Mutating a minibinder against an Hpt domain from Polaromonas

The target, an Hpt domain-containing protein from Polaromonas (possibly just one domain of it): MSRSRLELLQFMEAQRADYRRTLPEKMTQIEALWHDAQQAGEAPDKLGALERLAHSLHGTAGTYGFRDLSHAGHALELAVRALMDAGAAPTGAQQLQITQAINAVRLSLPSQSPLTLP

The starting design, a 94-residue minibinder: MSEEEKKVNKTLELLIMFAVEMAIMQLKEDKELTLENLREKLKEVFKNLVDGKELPSEALYEKLKKVDPEEVFEEFKEYLKEAVEEFEEEEAKQ

The site on the target is almost entirely helical. One stretch presents Leu8, Phe11 and Met12 near the charged Arg5 and Glu7, and continues through Gln15 and Tyr19 to Lys26. Another presents Gly59, Gly62, Thr63, Tyr64 and Arg67. The binder meets them with its first two helices and a following loop. All structures and binding effects here come from computation, and none has been measured. Each mutant is made from the best design so far, called the parent, and is compared with it.

We begin with Leu49Lys. In the binder's second helix, Leu49 rests against the target's Thr63 and Tyr64. Carrying Leu49Lys, the binder is predicted to be far weaker than the parent, which we keep. No reliable bound arrangement emerges, so there are no new contacts to inspect. A likely reason is that lysine brings a charge, costly to strip of water, to a spot suited to a nonpolar side chain.

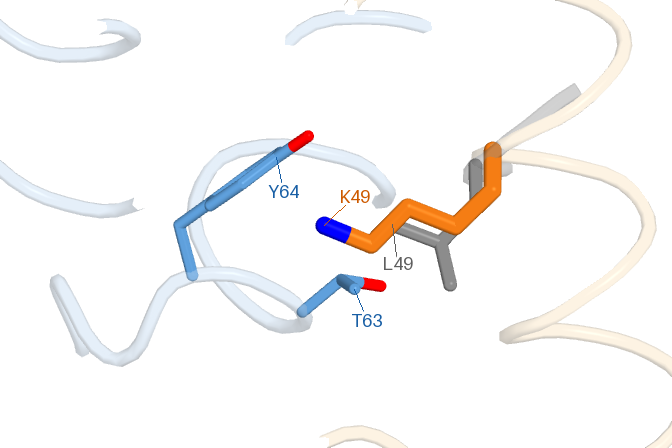
Leu49Lys overlaid on the parent's pose beside target Thr63 and Tyr64, with the old side chain gray, the new one orange and target residues blue. These views use one predicted model apiece and draw its polar contacts as dashes; a bond that most other predictions lack is treated as absent in the text.

Thr11Val/Gly52Lys changes both helices. Binder Thr11, in the first, lies on the target's Phe11, while Gly52, in the second, only grazes target Thr60. With this pair, the modelled complex seems much more loosely bound, and the parent stays. The binder's placement becomes uncertain. Valine is about the size of threonine, whereas lysine needs far more room than glycine, so crowding at 52 is plausible, but neither mutation is tested alone.

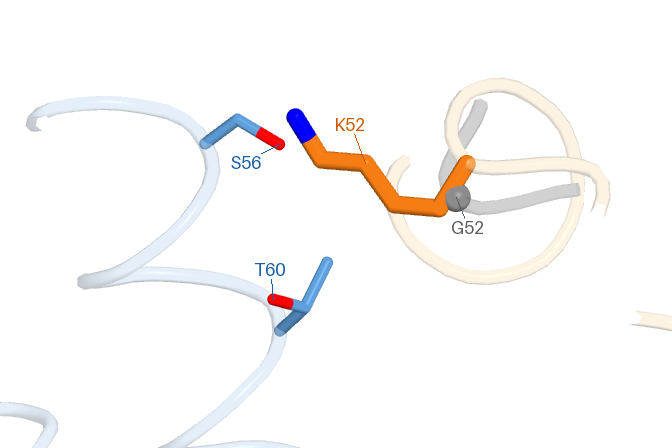
Gly52Lys overlaid on the parent's pose, with target Ser56 and Thr60.

In Glu21Leu/Asn48Ala, two polar residues become nonpolar. Glu21, in the binder's first helix, forms a salt bridge with target Arg5 and touches Met12. Asn48, in the second, sits against target Gly59 and hydrogen bonds to its backbone and to Thr63. These mutations produce far looser predicted binding than the parent's and are dropped. No trustworthy complex results. Neither new side chain can make the old polar links, though we cannot tell which loss matters more.

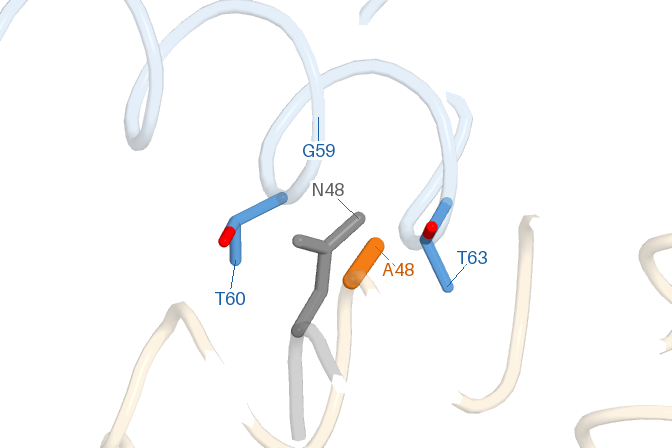
Asn48Ala with target Gly59, Thr60 and Thr63.

Met25Ile alters a residue in the binder's first helix that just brushes target Gly65. The variant is predicted to bind the target better, and it becomes the parent. Ile25 makes only a glancing contact, now with target Met12, while the distant binder Glu54 gains packing against target Tyr64. The stiffer, branched side chain may help the binder settle into place, but the local contacts do not explain the gain.

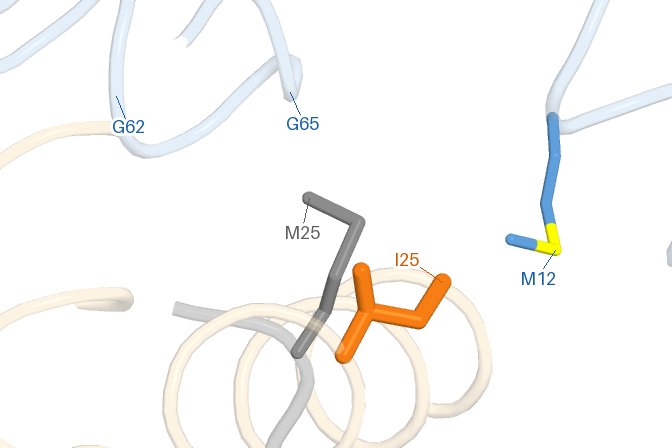
Met25Ile with target Met12, Gly62 and Gly65.

Met17Gln concerns the same helix, where Met17 leans on the target's Leu8. Once it is introduced, the computed interaction persists essentially unaltered, so the parent keeps methionine. Gln17 also leans on Leu8. Glutamine has a similar reach, and its nonpolar stem may supply all that this contact needs.

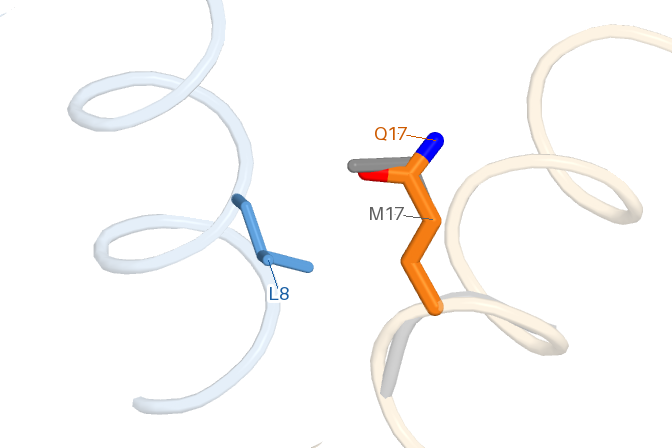
Met17Gln with target Leu8.

Leu15Glu/Leu55Trp replaces two binder leucines. Leu15, in the first helix, packs against target Phe11, and Leu55, in the loop, has a marginal contact with target Tyr64. Carrying both mutations, the binder is expected to be much weaker than the parent, and neither is kept. Glu15 still touches Phe11 and adds a hydrogen bond to target Gln15, which Trp55 skims. However, binder Glu54 loses its hold on target Tyr19, Lys26 and Tyr64. The bulky tryptophan may displace the loop, or the new charge may sit poorly against Phe11. Either way, an added hydrogen bond is no guarantee of a better design.

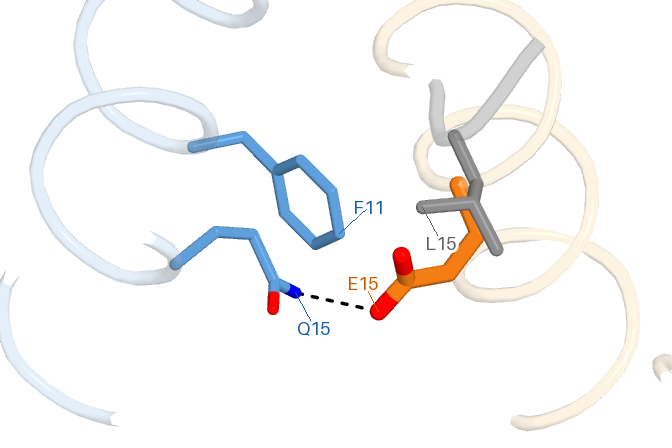
Leu15Glu with target Phe11 and Gln15.

Now consider Leu14Asn. In the binder's first helix, Leu14 lies against the target's Glu7 and Phe11. With Leu14Asn, the predicted complex seems far more loosely bound, so leucine stays. Asn14 touches Phe11 but no longer Glu7. Binder Lys10 also loses its salt bridge to Glu7, and binder Phe18 its packing on target Gln15. Asparagine has a shape similar to leucine's but a polar tip, which suggests that this position needs nonpolar surface.

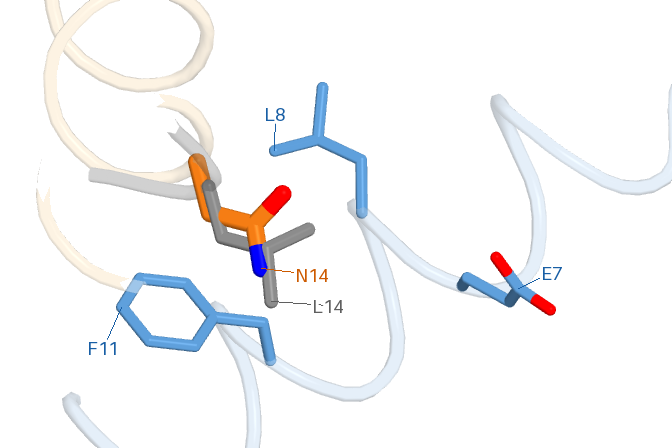
Leu14Asn with target Glu7, Leu8 and Phe11.

Leu14Asp puts an acid in place of that same leucine, beside target Glu7 and Phe11. Compared with the parent, it produces much looser binding in the model and is set aside. No dependable docked structure is found. Aspartate presumably shares asparagine's shortage of nonpolar surface, and its charge may also be repelled by Glu7.

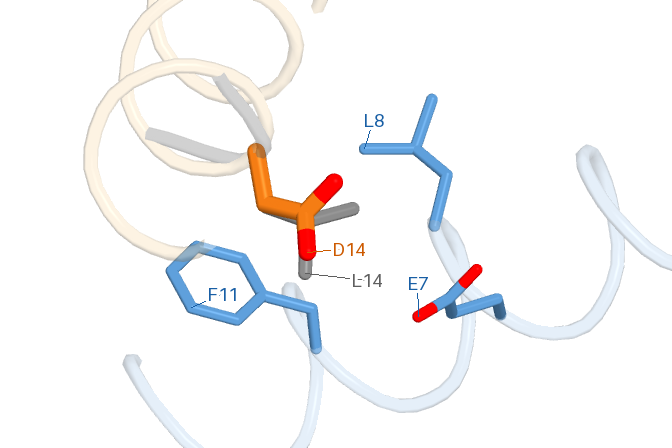
Leu14Asp overlaid on the parent's pose, with target Glu7, Leu8 and Phe11.

Leu14Phe offers target Glu7 and Phe11 an aromatic ring in place of the leucine. This variant is predicted to bind far worse, and the parent again stands. Its position on the target is unresolved. Being hydrophobic appears not to be enough, since the larger, flat ring may not fit. Together, the replacements at 14 suggest that both leucine's shape and its nonpolar character matter.

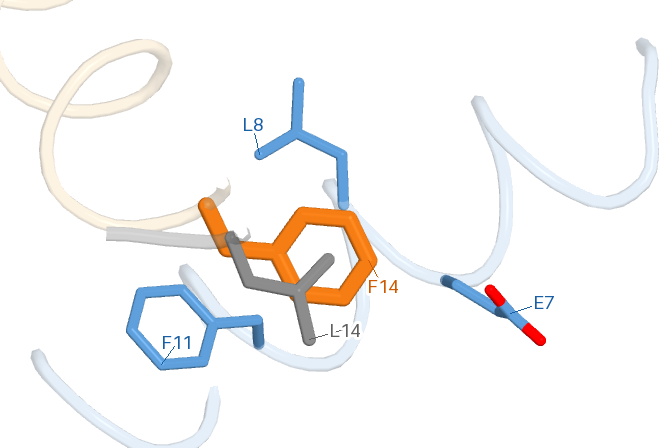
Leu14Phe with target Glu7, Leu8 and Phe11.

Glu54Asn takes us to the binder's loop, where Glu54 packs against target Tyr19 and Tyr64 and forms a salt bridge with target Lys26. Once asparagine is introduced, the predicted interaction remains about as strong, and the parent is retained. Asn54 has only faint contacts, with target Gln15, Asp18, Tyr19, Thr22 and Tyr64. The salt bridge thus looks dispensable, perhaps because pairing the charges barely repays the cost of taking them out of water.

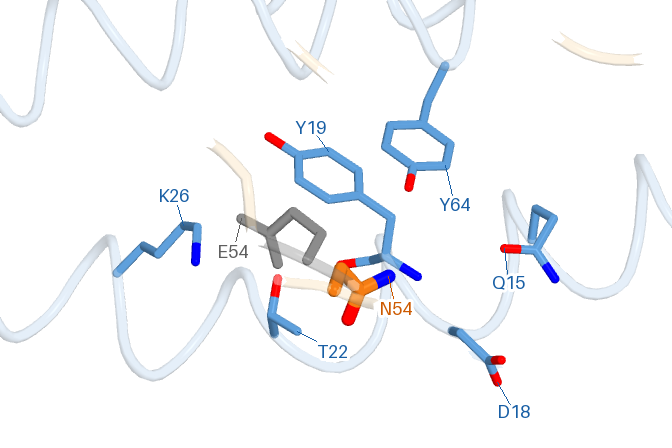
Glu54Asn with target Gln15, Asp18, Tyr19, Thr22, Lys26 and Tyr64.

Met22Leu/Glu29Ala lies within the binder's first helix. Met22 lightly touches target Met12, Arg16, Thr63, Tyr64 and Gly65, and Glu29 pairs its charge with target Arg67. Carrying this pair, the binder is predicted to be far weaker than the parent, so we discard it. The model cannot place it with confidence. Branched leucine may fit poorly where flexible methionine lay between the two stretches of the site, and alanine cannot form the salt bridge. Either could be responsible.

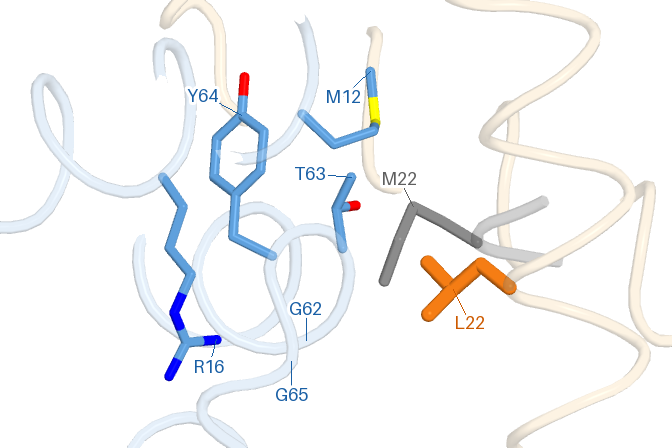
Met22Leu with target Met12, Arg16, Gly62, Thr63, Tyr64 and Gly65.

Phe18Tyr adds a hydroxyl to a ring in the binder's first helix that nestles among target Phe11, Met12, Gln15 and Tyr64. With Phe18Tyr, the computed complex seems much more loosely bound, and phenylalanine stays. No convincing binding mode remains. The pocket probably lacks either room or a hydrogen bonding partner for the hydroxyl, so even a conservative change can be costly in an enclosed position.

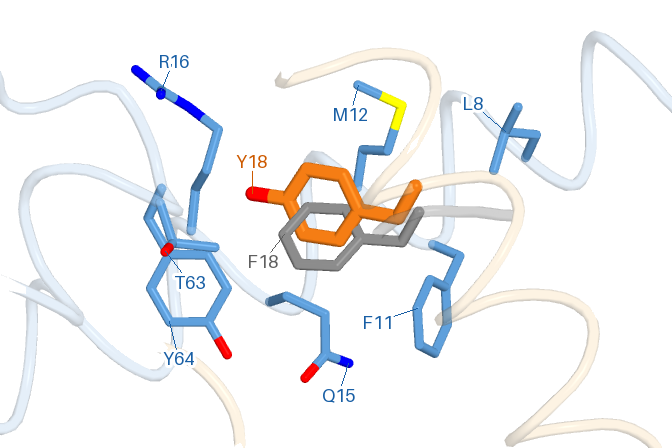
Phe18Tyr with target Leu8, Phe11, Met12, Gln15, Arg16, Thr63 and Tyr64.

Pro56Lys changes a binder loop residue with no persistent contact to the target. Compared with the parent, it produces tighter predicted binding, and the new parent carries both Met25Ile and Pro56Lys. Lys56 has no persistent contact in this model either, so direct contacts do not account for the result. Removing proline's backbone constraint may let the loop adjust, or the positive charge may act at a distance.

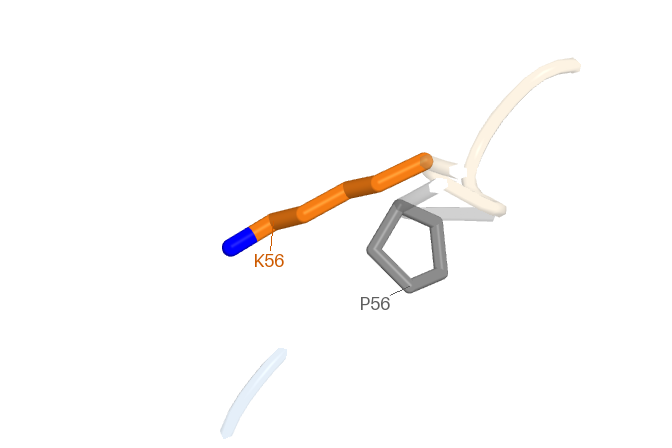
Pro56Lys, with no target residue near enough to draw.

Gln26Met/Asp30Glu affects the far end of the binder's first helix. Gln26 hydrogen bonds to the backbone of target Gly62, and Asp30 forms a salt bridge with target Arg67. The variant is predicted to bind about equally well and is not adopted. Met26 packs against Gly62 instead of bonding to it, Glu30 makes no lasting contact, and binder Glu29 stops packing against Arg67. Either these polar links contribute little, or the methionine's packing offsets their loss.

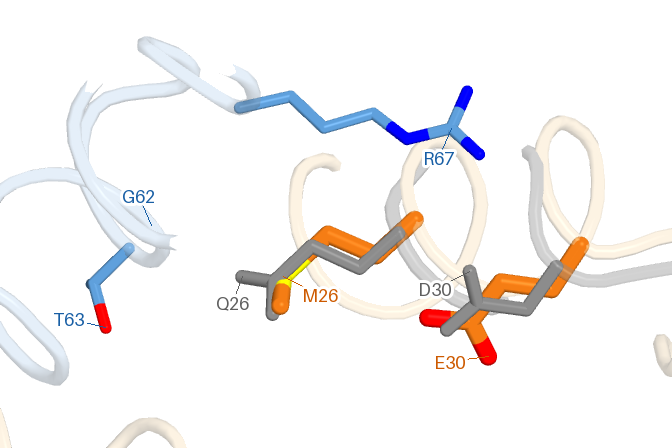
Gln26Met/Asp30Glu with target Gly62, Thr63 and Arg67.

Met1Pro/Glu54Ala combines the binder's first residue, which has no regular target contact, with the loop glutamate that meets target Tyr19, Tyr64 and Lys26. Once these mutations are introduced, the predicted interaction strengthens, and both pass into the parent. Pro1 likewise stays clear of the target, while Ala54 packs against target Asp18 and Tyr19. Elsewhere, binder Gln26, Val45 and Asn48 gain packing on target Gly62, Thr63 and Thr60, respectively. A small nonpolar residue at 54 may allow closer seating, which polar asparagine apparently did not achieve. Without the single mutants, however, we cannot assign the credit.

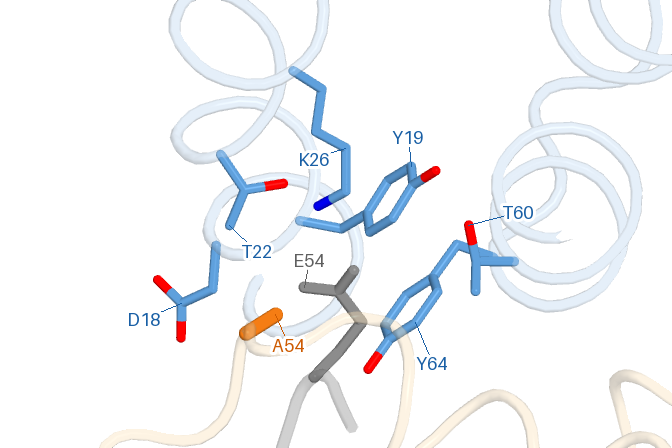
Glu54Ala with target Asp18, Tyr19, Thr22, Lys26, Thr60 and Tyr64.

Lys10Ile/Asn48Met alters a polar residue in each of the two helices. Binder Lys10 forms a salt bridge with target Glu7. Asn48 packs on target Gly59, Thr60 and Thr63, hydrogen bonding to the Gly59 backbone and to Thr63. Carrying these mutations, the binder is expected to be much weaker than the parent, which is kept. Ile10 loses steady contact, and Met48 preserves the packing without the hydrogen bonds. Binder Gln26 no longer packs on target Gly62, and a backbone hydrogen bond from binder Gly52 to target Lys26 disappears. As with Asn48Ala, losing asparagine's bonds is a plausible cause, but both mutants also remove a salt bridge.

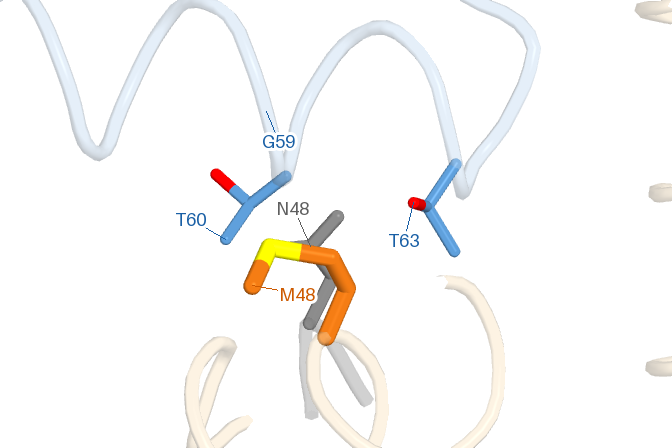
Asn48Met with target Gly59, Thr60 and Thr63.

Lys56Arg revisits the binder's loop. In the current parent, Lys56 has come to form a salt bridge with target Asp18, while lying near the like charge of target Arg21. With Lys56Arg, the modelled complex seems just as tightly bound, so lysine stays. Arg56 has the same partner and the same positive neighbour, suggesting that either long, basic side chain will serve.

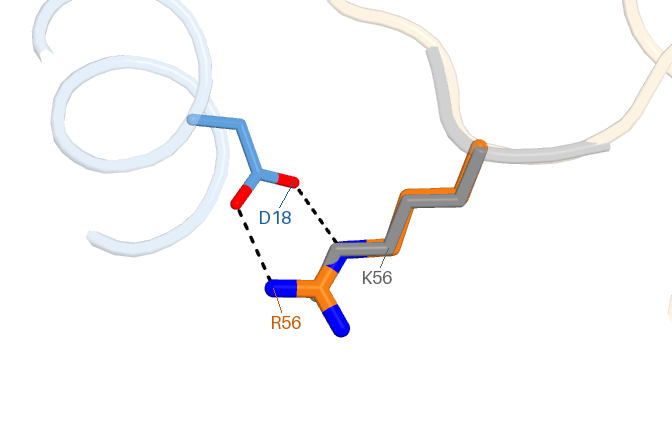
Lys56Arg with target Asp18.

Lys7Glu reverses a charge early in the binder's first helix, where Lys7 has no sustained contact with the target. Compared with the parent, it produces equivalent predicted binding and is not carried forward. The new glutamate does not engage the target either, which probably explains the indifference.

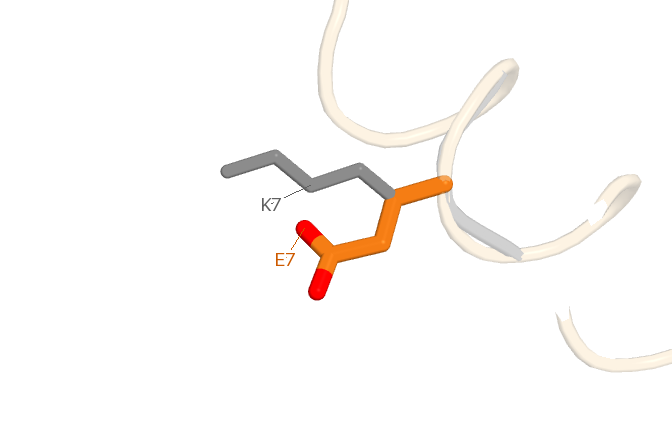
Lys7Glu, with no target residue within drawing range.

The best design overall is therefore Met1Pro/Met25Ile/Glu54Ala/Pro56Lys, predicted to bind far better than the starting design and with a confidently modelled interface.

Its sequence: PSEEEKKVNKTLELLIMFAVEMAIIQLKEDKELTLENLREKLKEVFKNLVDGKALKSEALYEKLKKVDPEEVFEEFKEYLKEAVEEFEEEEAKQ

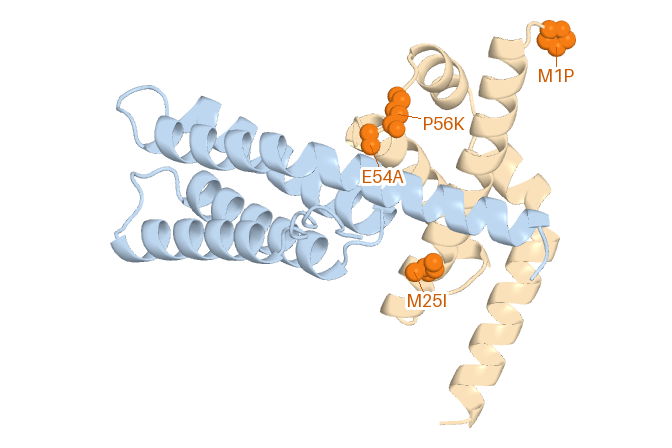
The whole final complex, with the target pale blue, the binder pale orange and the side chains that differ from the start as orange spheres.

For this target, the predictions favor a closely fitted nonpolar core. The binder should keep leucine at 14 against target Glu7, Leu8 and Phe11, phenylalanine at 18 among target Phe11, Met12, Gln15 and Tyr64, and leucine at 49 on target Thr63 and Tyr64. Avoid polar or bulkier residues at 14, an added hydroxyl at 18 and lysine at 49.

Around that core, the predictions favor retaining the binder's Asn48, with its hydrogen bonds to target Gly59 and Thr63, and the pairing of binder Lys10, Glu21 and Glu29 with target Glu7, Arg5 and Arg67. Binder Thr11, Leu15, Met22, Gly52 and Leu55 are also safest left alone. The evidence for this whole group is less certain, because each was changed only alongside another residue.

The room for predicted improvement lies in more lightly engaged positions of the binder: isoleucine at 25, lysine or arginine at 56 near target Asp18, and probably a small alanine at 54 against target Asp18 and Tyr19. Positions 7, 17, 26 and 30 tolerate the changes tried. The predictions favor preserving the fit of the core and adjusting its margins, without assuming that every salt bridge or hydrogen bond adds strength.